Nanobody substitutions against an Actinomycetota cyclic nucleotide-binding domain

The nanobody covered a surface where strands, loops and a helix meet on a cyclic nucleotide-binding domain-containing protein from Actinomycetota. The strands offered a hydrophobic patch, the loops mixed proline and glycine with polar side chains, and the helix carried both positive and negative charges. All structures and binding effects described here were computed, and experiments would be needed to confirm them.

Target sequence: MTEAVEKVRAIPLFAGLDDDALERVVSLFSEVEAPAGQVIVEHGHPGSGMFLLEEGTVSVELRGGPVELGPGEFFGELSILADDVPRTARVRSTTPIRALVIGRPDFRRLLENEPRIAVAMLPVLAHRLADTLGA

Starting nanobody sequence: QVQLQESGGGLVQPGGSLRLSCAASGSSISNYDVGWYRQDPGKGRELVALITVNGLLVYAGSVKGRFTISRDNAKNTVYLEMSSLKPEDTAVYYCNAGFRDPSGRYREFWGQGTQVTVSS

A model of the two together, with the target as the first chain:
């Protein structure tokens, strides 16, 4: 049992995946670190990958005010999940961070092979949508 | 029309070095995230390195410390400097970039690929 698999197993997005699926996740994600204040996703910019926080926090700069994301939470997913989305919010680290990154083609293939990940994303996306419409 | 053209691949011995280039035309590369992906025989395409519009650098664990991605805005080109090459680095390497077209829609483009072979 590898340290990388155990770190990934604890992440809510990957809850319920068996060991083989977790190994695929580990093989497809890259690690990145950034200092505080780094713009990770630029407003209106086409995204190249999805980020999943392991340590630290980021601020999502929404029209109704910033929203903080922390460990276990993901961002940058909209331009991967949909081809014709409106502008994306800027995301900036508020502390030093460590994150996993998966590129668009890898993530699309991962979702096709492990649809339970897409199912796990749905409640998060629904909540985010509800907050936007209620705000 | 945006187009991406990879170059710089070839045959090299283990421990050798290569520099891959991804030249863009039809759009400025400086405004987009650009990634290098590779495809091993019998496997899917996987991310090797990424440079974001804001300068964040991402590397796959298998290449960190050996590969360096960089961008030259004047030449509209992104580079992948590969050193300490190993047989497992053998693959077709592809450049990828996302662009916002004039209608505001997200578009993704790939180059045609360049072969890297590490063999004695």
């Amino acid at each position: 049992m590898t340290e990388a698999v155990e770190k990934v197993r604890a992440i809510p997005l990957f809850a319920g995946l068996d060991d083989d699926a977790l190994e695929r996740v580990v093989s497809l994600f890259s690690e990145v670190e950034a200092p505080a204040g780094q713009v990770i996703v630029e407003h209106g910019h086409p995204g190249s990958g999805m980020f999943l926080l392991e340590e630290g926090t980021v601020s999502v700069e929404l029209r109704g005010g910033p929203v903080e994301l922390g460990p276990g939470e993901f961002f940058g997913e909209l331009s991967i999940l949909a081809d014709d989305v409106p502008r994306t919010a800027r995301v900036r680290s508020t502390t030093p961070i460590r994150a996993l990154v998966i590129g668009r083609p890898d993530f699309r293939r991962l979702l096709e092979n492990e649809p339970r990940i897409a199912v796990a994303m749905l409640p998060v996306l629904a909540h985010r949508l509800a907050d936007t419409l209620g705000a | 029309q945006v187009q991406l053209q990879e170059s710089g691949g070839g045959l090299v011995q283990p421990g050798g070095s290569l520099r891959l280039s991804c030249a863009a035309s039809g759009s400025s590369i400086s405004n987009y995230d650009v990634g290098w992906y590779r495809q091993d025989p019998g496997k899917g395409r996987e991310l090797v390195a990424l440079i974001t519009v804001n300068g964040l650098l991402v590397y796959a664990g298998s290449v960190k410390g050996r590969f360096t991605i960089s961008r030259d805005n004047a030449k509209n080109t992104v580079y992948l400097e590969m050193s300490s090459l190993k047989p497992e680095d053998t693959a077709v390497y592809y450049c990828n970039a996302g662009f916002r077209d004039p209608s505001g829609r997200y578009r993704e483009f790939w180059g045609q690929g360049t072969q890297v072979t590490v063999s004695s």

Residues were numbered sequentially along each chain, without an antibody numbering scheme. Each mutant was made from and compared with the current lead, initially the starting nanobody.

In this binder, changing asparagine 54 to aspartate and leucine 56 to phenylalanine sharply reduced predicted binding. Both positions lay in CDR2. Asn54 had touched target Val39 and hydrogen-bonded through its backbone to target Gln38, while Leu56 had rested on target Val32, Ile40 and Phe51. The mutant could not be placed reliably. A new charge or a bulky ring may have fitted poorly, but their effects were not separated.

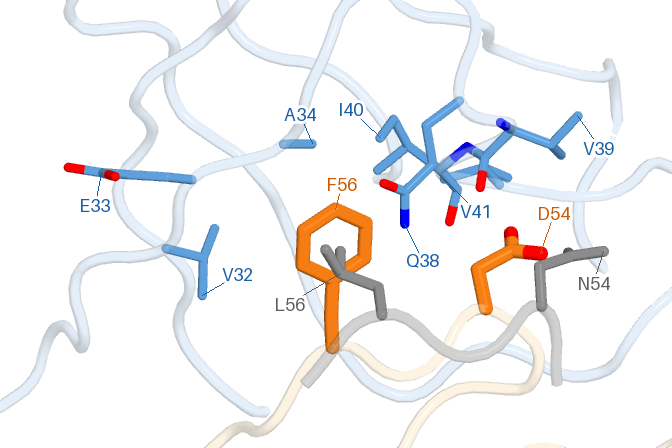
Asparagine 54 to aspartate and leucine 56 to phenylalanine near target Val32, Gln38, Val39 and Ile40, with old side chains gray, new ones orange and target residues blue. The close-ups each come from a single predicted structure, whose polar contacts are dashed; only those that persist from model to model count as bonds in the text.

With leucine 50 to proline and leucine 56 to valine, the binder was predicted to hold the target far less avidly. In CDR2, Leu50 had only grazed target Ser48, whereas Leu56 had sat on the hydrophobic patch. No dependable binding mode emerged. Proline could have distorted the backbone, and the shorter valine could have fallen short of the patch.

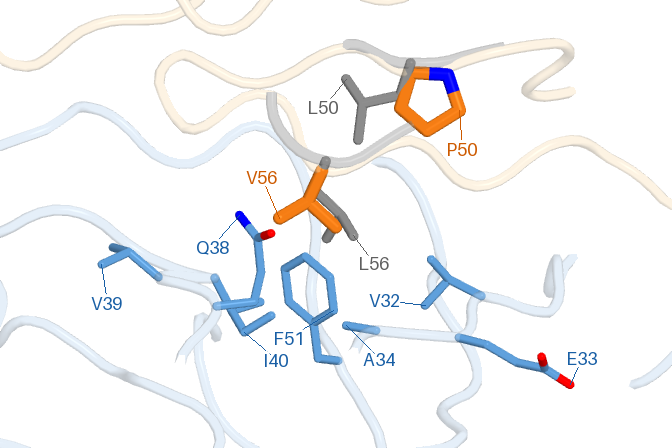
Leucine 50 to proline and leucine 56 to valine, overlaid on the earlier pose near target Val32, Ile40 and Phe51.

The modelled interaction of the aspartate 33 to tyrosine mutant lost much strength against the current lead. Asp33, in CDR1, had hydrogen-bonded to target Ser48, and with tyrosine there the binder's position became uncertain. This single substitution suggested that a large aromatic ring could not stand in for a compact hydrogen-bond acceptor beside that target loop.

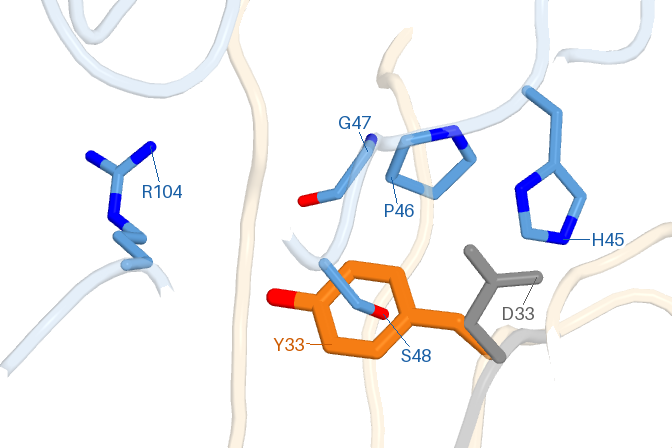
Aspartate 33 to tyrosine, overlaid on the earlier pose near target Pro46, Gly47 and Ser48.

Aspartate 33 to isoleucine with leucine 56 to asparagine probably left the binder attached far less tightly, according to the prediction. Isoleucine could not reproduce the side-chain hydrogen bond to target Ser48, and asparagine put a polar amide where leucine had met target Val32, Ile40 and Phe51. Either mismatch might have been enough, and the modelled complex was too uncertain to tell.

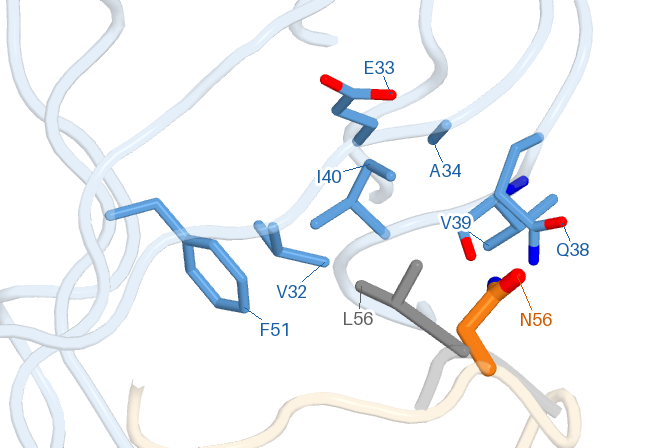
Leucine 56 to asparagine, overlaid on the earlier pose near target Val32, Ile40 and Phe51.

If tested, valine 58 to tyrosine with tyrosine 106 to glutamate was expected to come out far behind the current lead. Val58 in CDR2 had nestled against target Val32 and Val101. Tyr106 in CDR3 had lain against target Pro46 and Arg104, hydrogen-bonding to the latter. New contacts could not be assigned with confidence, but crowding at the strands or loss of the ring's packing were plausible causes.

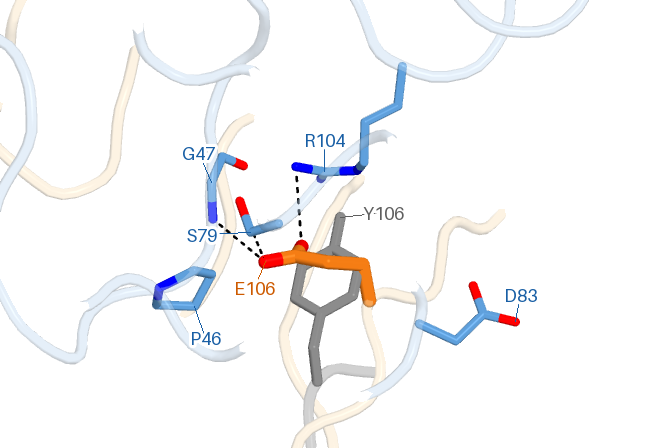
Tyrosine 106 to glutamate near target Pro46, Asp83 and Arg104.

Glycine 98 to leucine was expected to improve binding, and this mutant became the current lead. The CDR3 glycine had scarcely reached target Pro46, whereas leucine packed against both Pro46 and Arg104 of the target. Elsewhere, binder Arg100 lost its hydrogen bond to the target Gly44 backbone, and binder Tyr106 lost its packing and hydrogen bond with target Arg104. Filling the space with a nonpolar side chain apparently outweighed those losses.

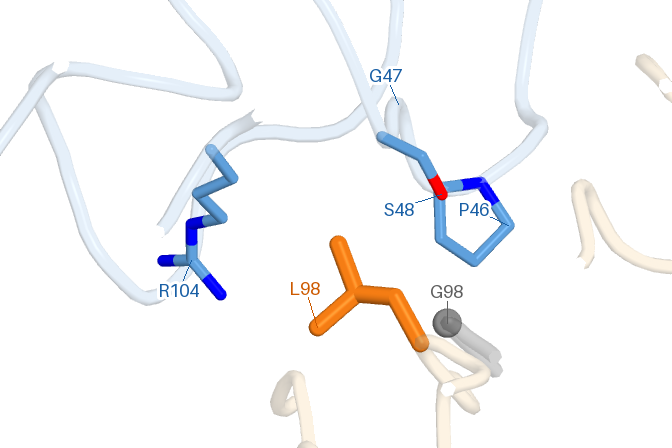
Glycine 98 to leucine near target Pro46, Ser48 and Arg104.

In the Leu98 binder, asparagine 54 to methionine with tyrosine 106 to serine greatly reduced computed binding. Met54 touched target Val39 and Glu42 but lacked the hydrogen bonds that Asn54 had made to target Gln38 and Glu42. Tyr106 had leaned on target Pro46 and Pro86, while Ser106 merely brushed target Pro46, Asp84 and Val85. Binder Asn31 and Tyr32 also let go of target His45 and Pro46. Contacts gained with target Ser48 and Gly44 seemingly could not make up for these losses.

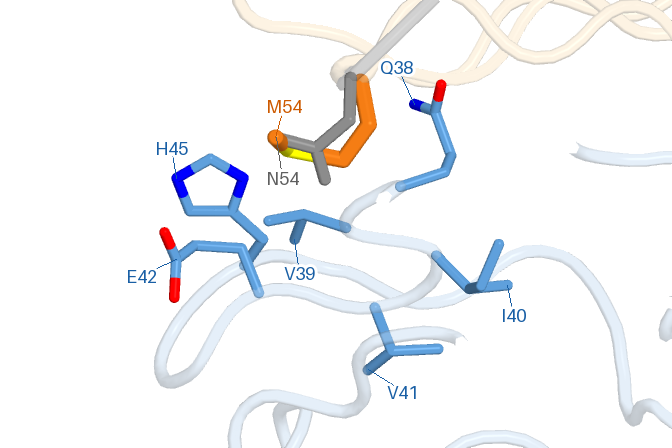
Asparagine 54 to methionine near target Gln38, Val39 and Glu42.

With phenylalanine 99 to asparagine, the binder was modelled as binding much less avidly, and its placement became unreliable. Phe99 in CDR3 had made no persistent contact with the target, so the contacts did not explain the result. Its ring may have supported the shape of the binder's own loop.

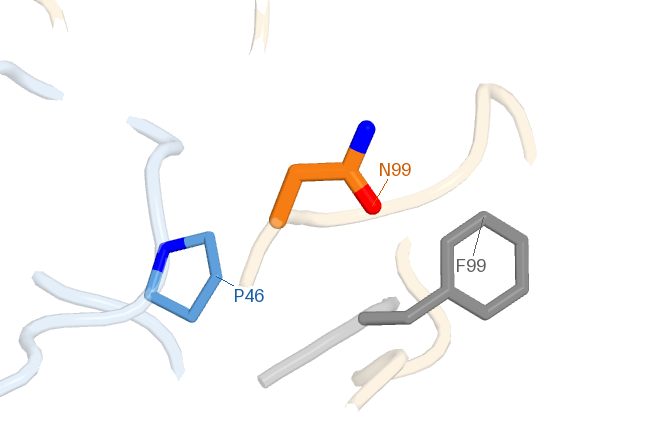
Phenylalanine 99 to asparagine, shown with target Pro46.

The predicted interaction of the aspartate 33 to tyrosine mutant, now made alongside Leu98, was far weaker than that of the current lead. Binder Asp33 had rested against target Ser48 and hydrogen-bonded to its backbone. Tyrosine again gave no trustworthy complex, suggesting that the added CDR3 packing could not offset a poor fit in CDR1.

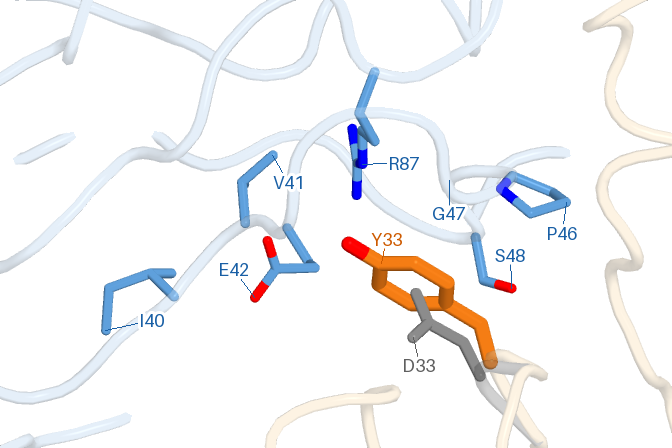
Aspartate 33 to tyrosine, overlaid on the earlier pose near target Glu42, Pro46 and Ser48.

Aspartate 33 to glutamine with asparagine 54 to leucine probably left a much looser complex, as computed. The original residues had hydrogen-bonded to the target, Asp33 at Ser48 and Asn54 at Gln38 and Glu42. The mutant had no well-defined orientation. Glutamine kept polarity but added length and removed the charge, while leucine offered no side-chain hydrogen bonding, so either could have been responsible.

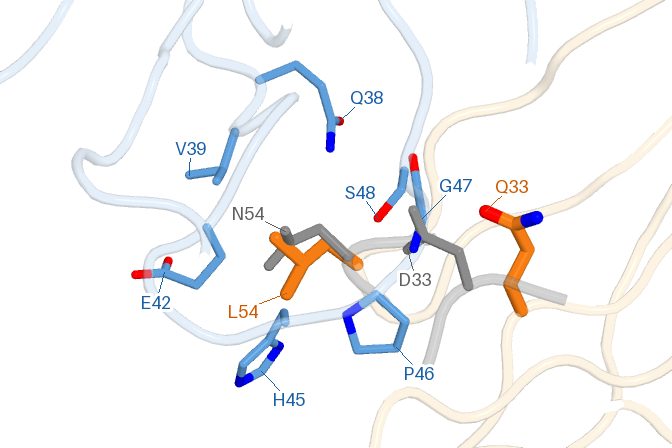
Aspartate 33 to glutamine and asparagine 54 to leucine near target Gln38, Glu42 and Ser48.

Phenylalanine 99 to tryptophan was predicted to fall behind the current lead if tested. Neither ring engaged the target consistently, and binder Tyr106 actually gained contact with target Asp84, so the interface offered no clear explanation. The loss was smaller than with asparagine, consistent with a structural role that a larger aromatic residue could partly fill.

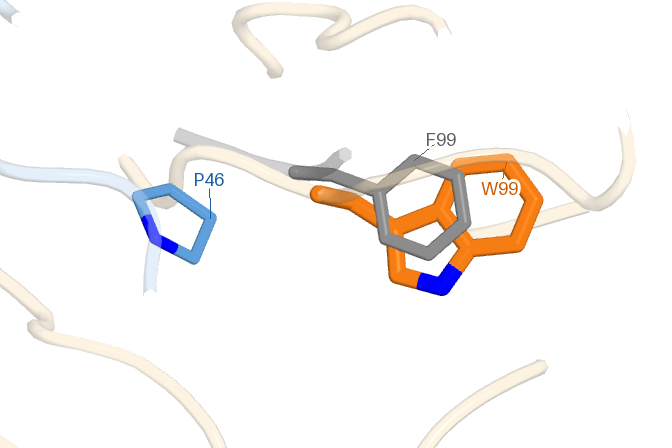
Phenylalanine 99 to tryptophan, shown with target Pro46.

Aspartate 33 to proline with leucine 56 to arginine was expected to weaken binding severely. Proline removed the group that had bonded to the target Ser48 backbone, and arginine brought a long, charged side chain to the position facing target Val32, Ile40 and Phe51. Both looked chemically unsuitable, although no credible bound structure was available to distinguish them.

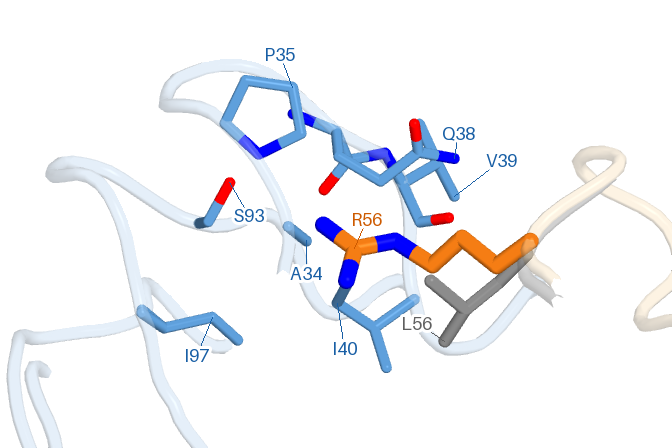
Leucine 56 to arginine, overlaid on the earlier pose near target Ala34, Gln38 and Ile40.

In this binder, leucine 56 to isoleucine with arginine 100 to tyrosine did not appreciably alter predicted binding, and neither was kept. Ile56 retained target Ile40 but exchanged target Val32 and Phe51 for Gln38. In CDR3, Arg100 had lacked a stable partner and Tyr100 only skimmed target Gly44, while Tyr106 picked up target Asp84. A hydrophobic residue of the same size seemed acceptable at position 56, although opposing effects could have cancelled.

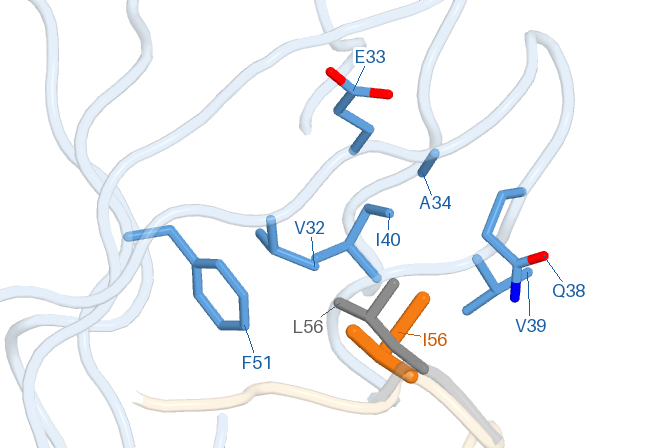
Leucine 56 to isoleucine near target Val32, Gln38, Ile40 and Phe51.

With arginine 105 to tyrosine, the binder was predicted to bind much as before, and the current lead stayed. Both side chains at this CDR3 position lay against target Asp84. Packing there apparently did not require a positive charge, despite the acidic partner.

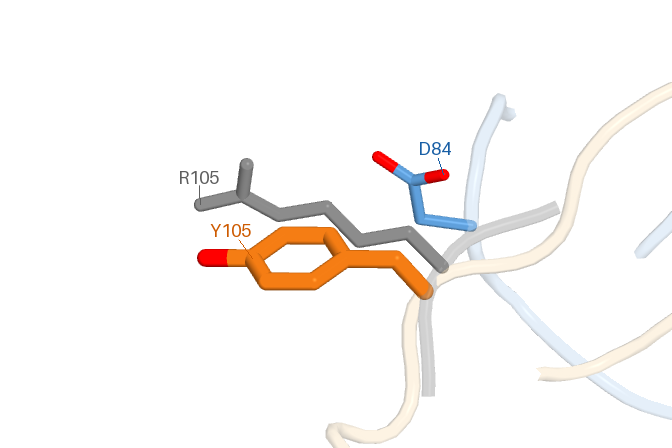
Arginine 105 to tyrosine beside target Asp84.

The computed interaction of the valine 58 to arginine mutant lost a great deal of strength against the current lead. Binder Val58 had fitted against target Val32 and Val101, and arginine yielded no convincing arrangement. Like the earlier mutant containing tyrosine here, it suggested that this spot on the strands suited a small, nonpolar side chain.

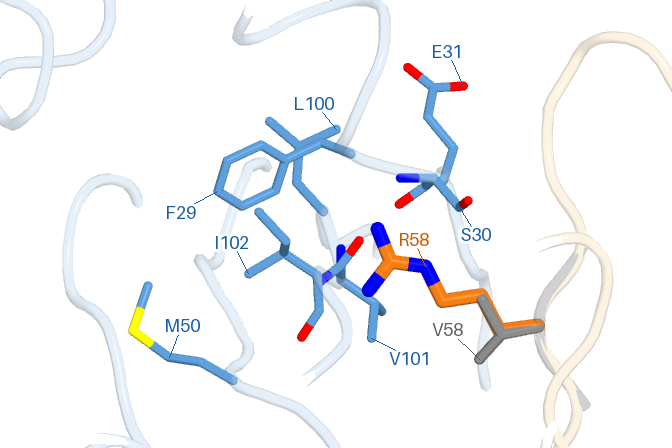
Valine 58 to arginine, overlaid on the earlier pose near target Ser30, Glu31 and Val101.

Aspartate 33 to isoleucine with tyrosine 106 to histidine probably left the binder holding far less tightly, by the prediction. Binder Asp33 had bonded to target Ser48, and binder Tyr106 had covered target Pro46 and Pro86. The mutant's contacts remained unresolved. The loss matched that of every other mutant lacking Asp33, though histidine's share was unknown.

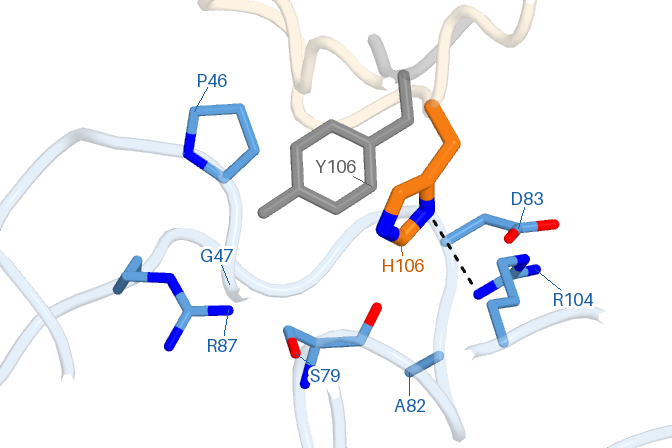
Tyrosine 106 to histidine near target Pro46, Asp83 and Arg104.

If tested, arginine 100 to valine with tyrosine 106 to valine was expected to come out far ahead, and this mutant became the current lead. Where Arg100 had made no lasting contact, Val100 packed against target His45 and Pro46. Val106 kept the tyrosine's contacts with target Pro46 and Pro86 and added target Asp84, including a hydrogen bond between the two backbones.

Binder Asp33 gained packing with target Pro46 and a further hydrogen bond to target Ser48, against which binder Leu50 also settled. Binder Asn31 and Tyr32 released target His45 and Pro46, and binder Asn54 lost its backbone bond to target Gln38. The compact valines may have let CDR3 sit closer to the target loops, but neither was tried alone.

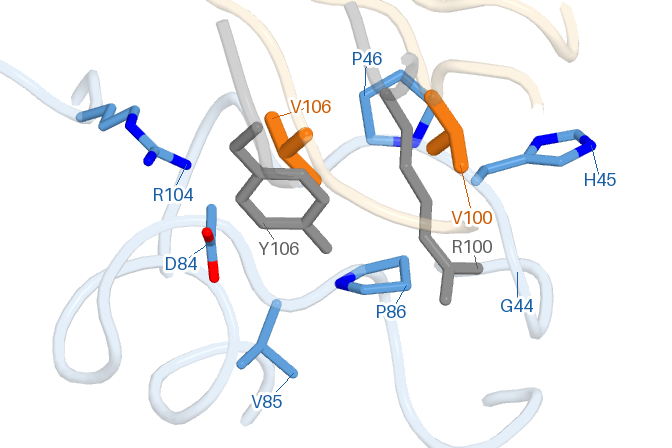
Arginine 100 to valine and tyrosine 106 to valine near target His45, Pro46, Asp84 and Pro86.

Serine 103 to aspartate with valine 106 to threonine was expected to weaken binding, and the pair was not kept. CDR3 position 103 had no regular target contact before or after. Thr106 preserved the packing and backbone bond with target Asp84 but lost target Pro46 and Pro86, although binder Val100 now reached the latter. Threonine's hydroxyl may have suited the proline rings less well than valine's methyl group, and the new negative charge could also have contributed.

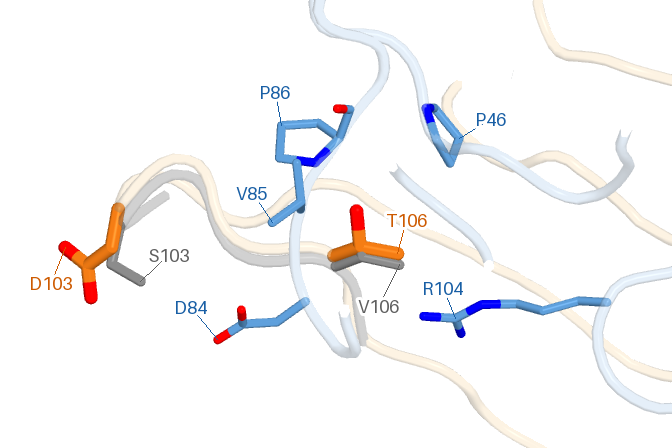
Serine 103 to aspartate and valine 106 to threonine near target Pro46, Asp84 and Pro86.

The best design overall carried glycine 98 to leucine, arginine 100 to valine and tyrosine 106 to valine, all in CDR3. It was predicted to bind far better than the starting nanobody, with a confidently modelled interface.

Final nanobody sequence: QVQLQESGGGLVQPGGSLRLSCAASGSSISNYDVGWYRQDPGKGRELVALITVNGLLVYAGSVKGRFTISRDNAKNTVYLEMSSLKPEDTAVYYCNALFVDPSGRVREFWGQGTQVTVSS

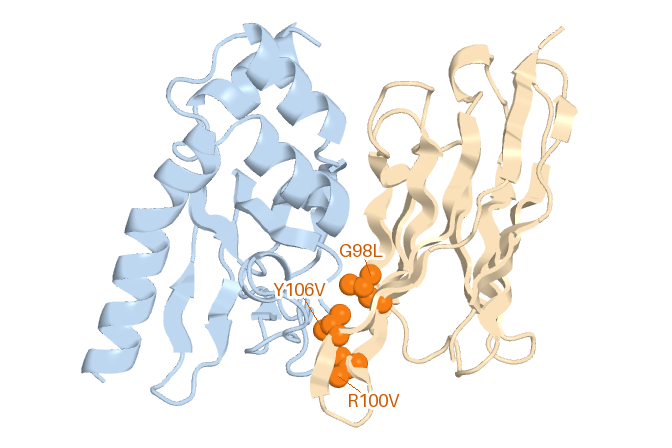
The whole final complex, with the target pale blue, the binder pale orange and the side chains that differ from the start as orange spheres.

Overall, the predictions favored aliphatic side chains around target Pro46. Binder Leu98, Val100 and Val106 all met that ring, with Leu98 extending to target Ser48 and Arg104, Val100 to target His45, and Val106 to target Asp84 and Pro86. They also favored keeping short polar residues at binder positions 33 and 54, where aspartate bonded to target Ser48 and asparagine, in the final design, to the target Val39 backbone. The strands appeared to suit modest hydrophobic residues, with binder Leu56 on target Phe51 and binder Val58 on target Val101. The binder's framework, never varied, held the helix through Tyr37 and Trp110 on target Pro105 and a backbone bond from Leu47 to target Asp106. Binder position 105 accepted tyrosine in an earlier lead, although its arginine formed a salt bridge with target Asp84 in the final design.

The clearest things to avoid in the binder, according to the predictions for single substitutions, were tyrosine at position 33, arginine at 58, and asparagine or tryptophan in place of Phe99, even though that residue had no steady target partner. Paired substitutions argued less directly against other replacements of Asp33 or Asn54, proline at 50, polar or differently sized residues at 56, and polar or charged residues in place of valine at 106.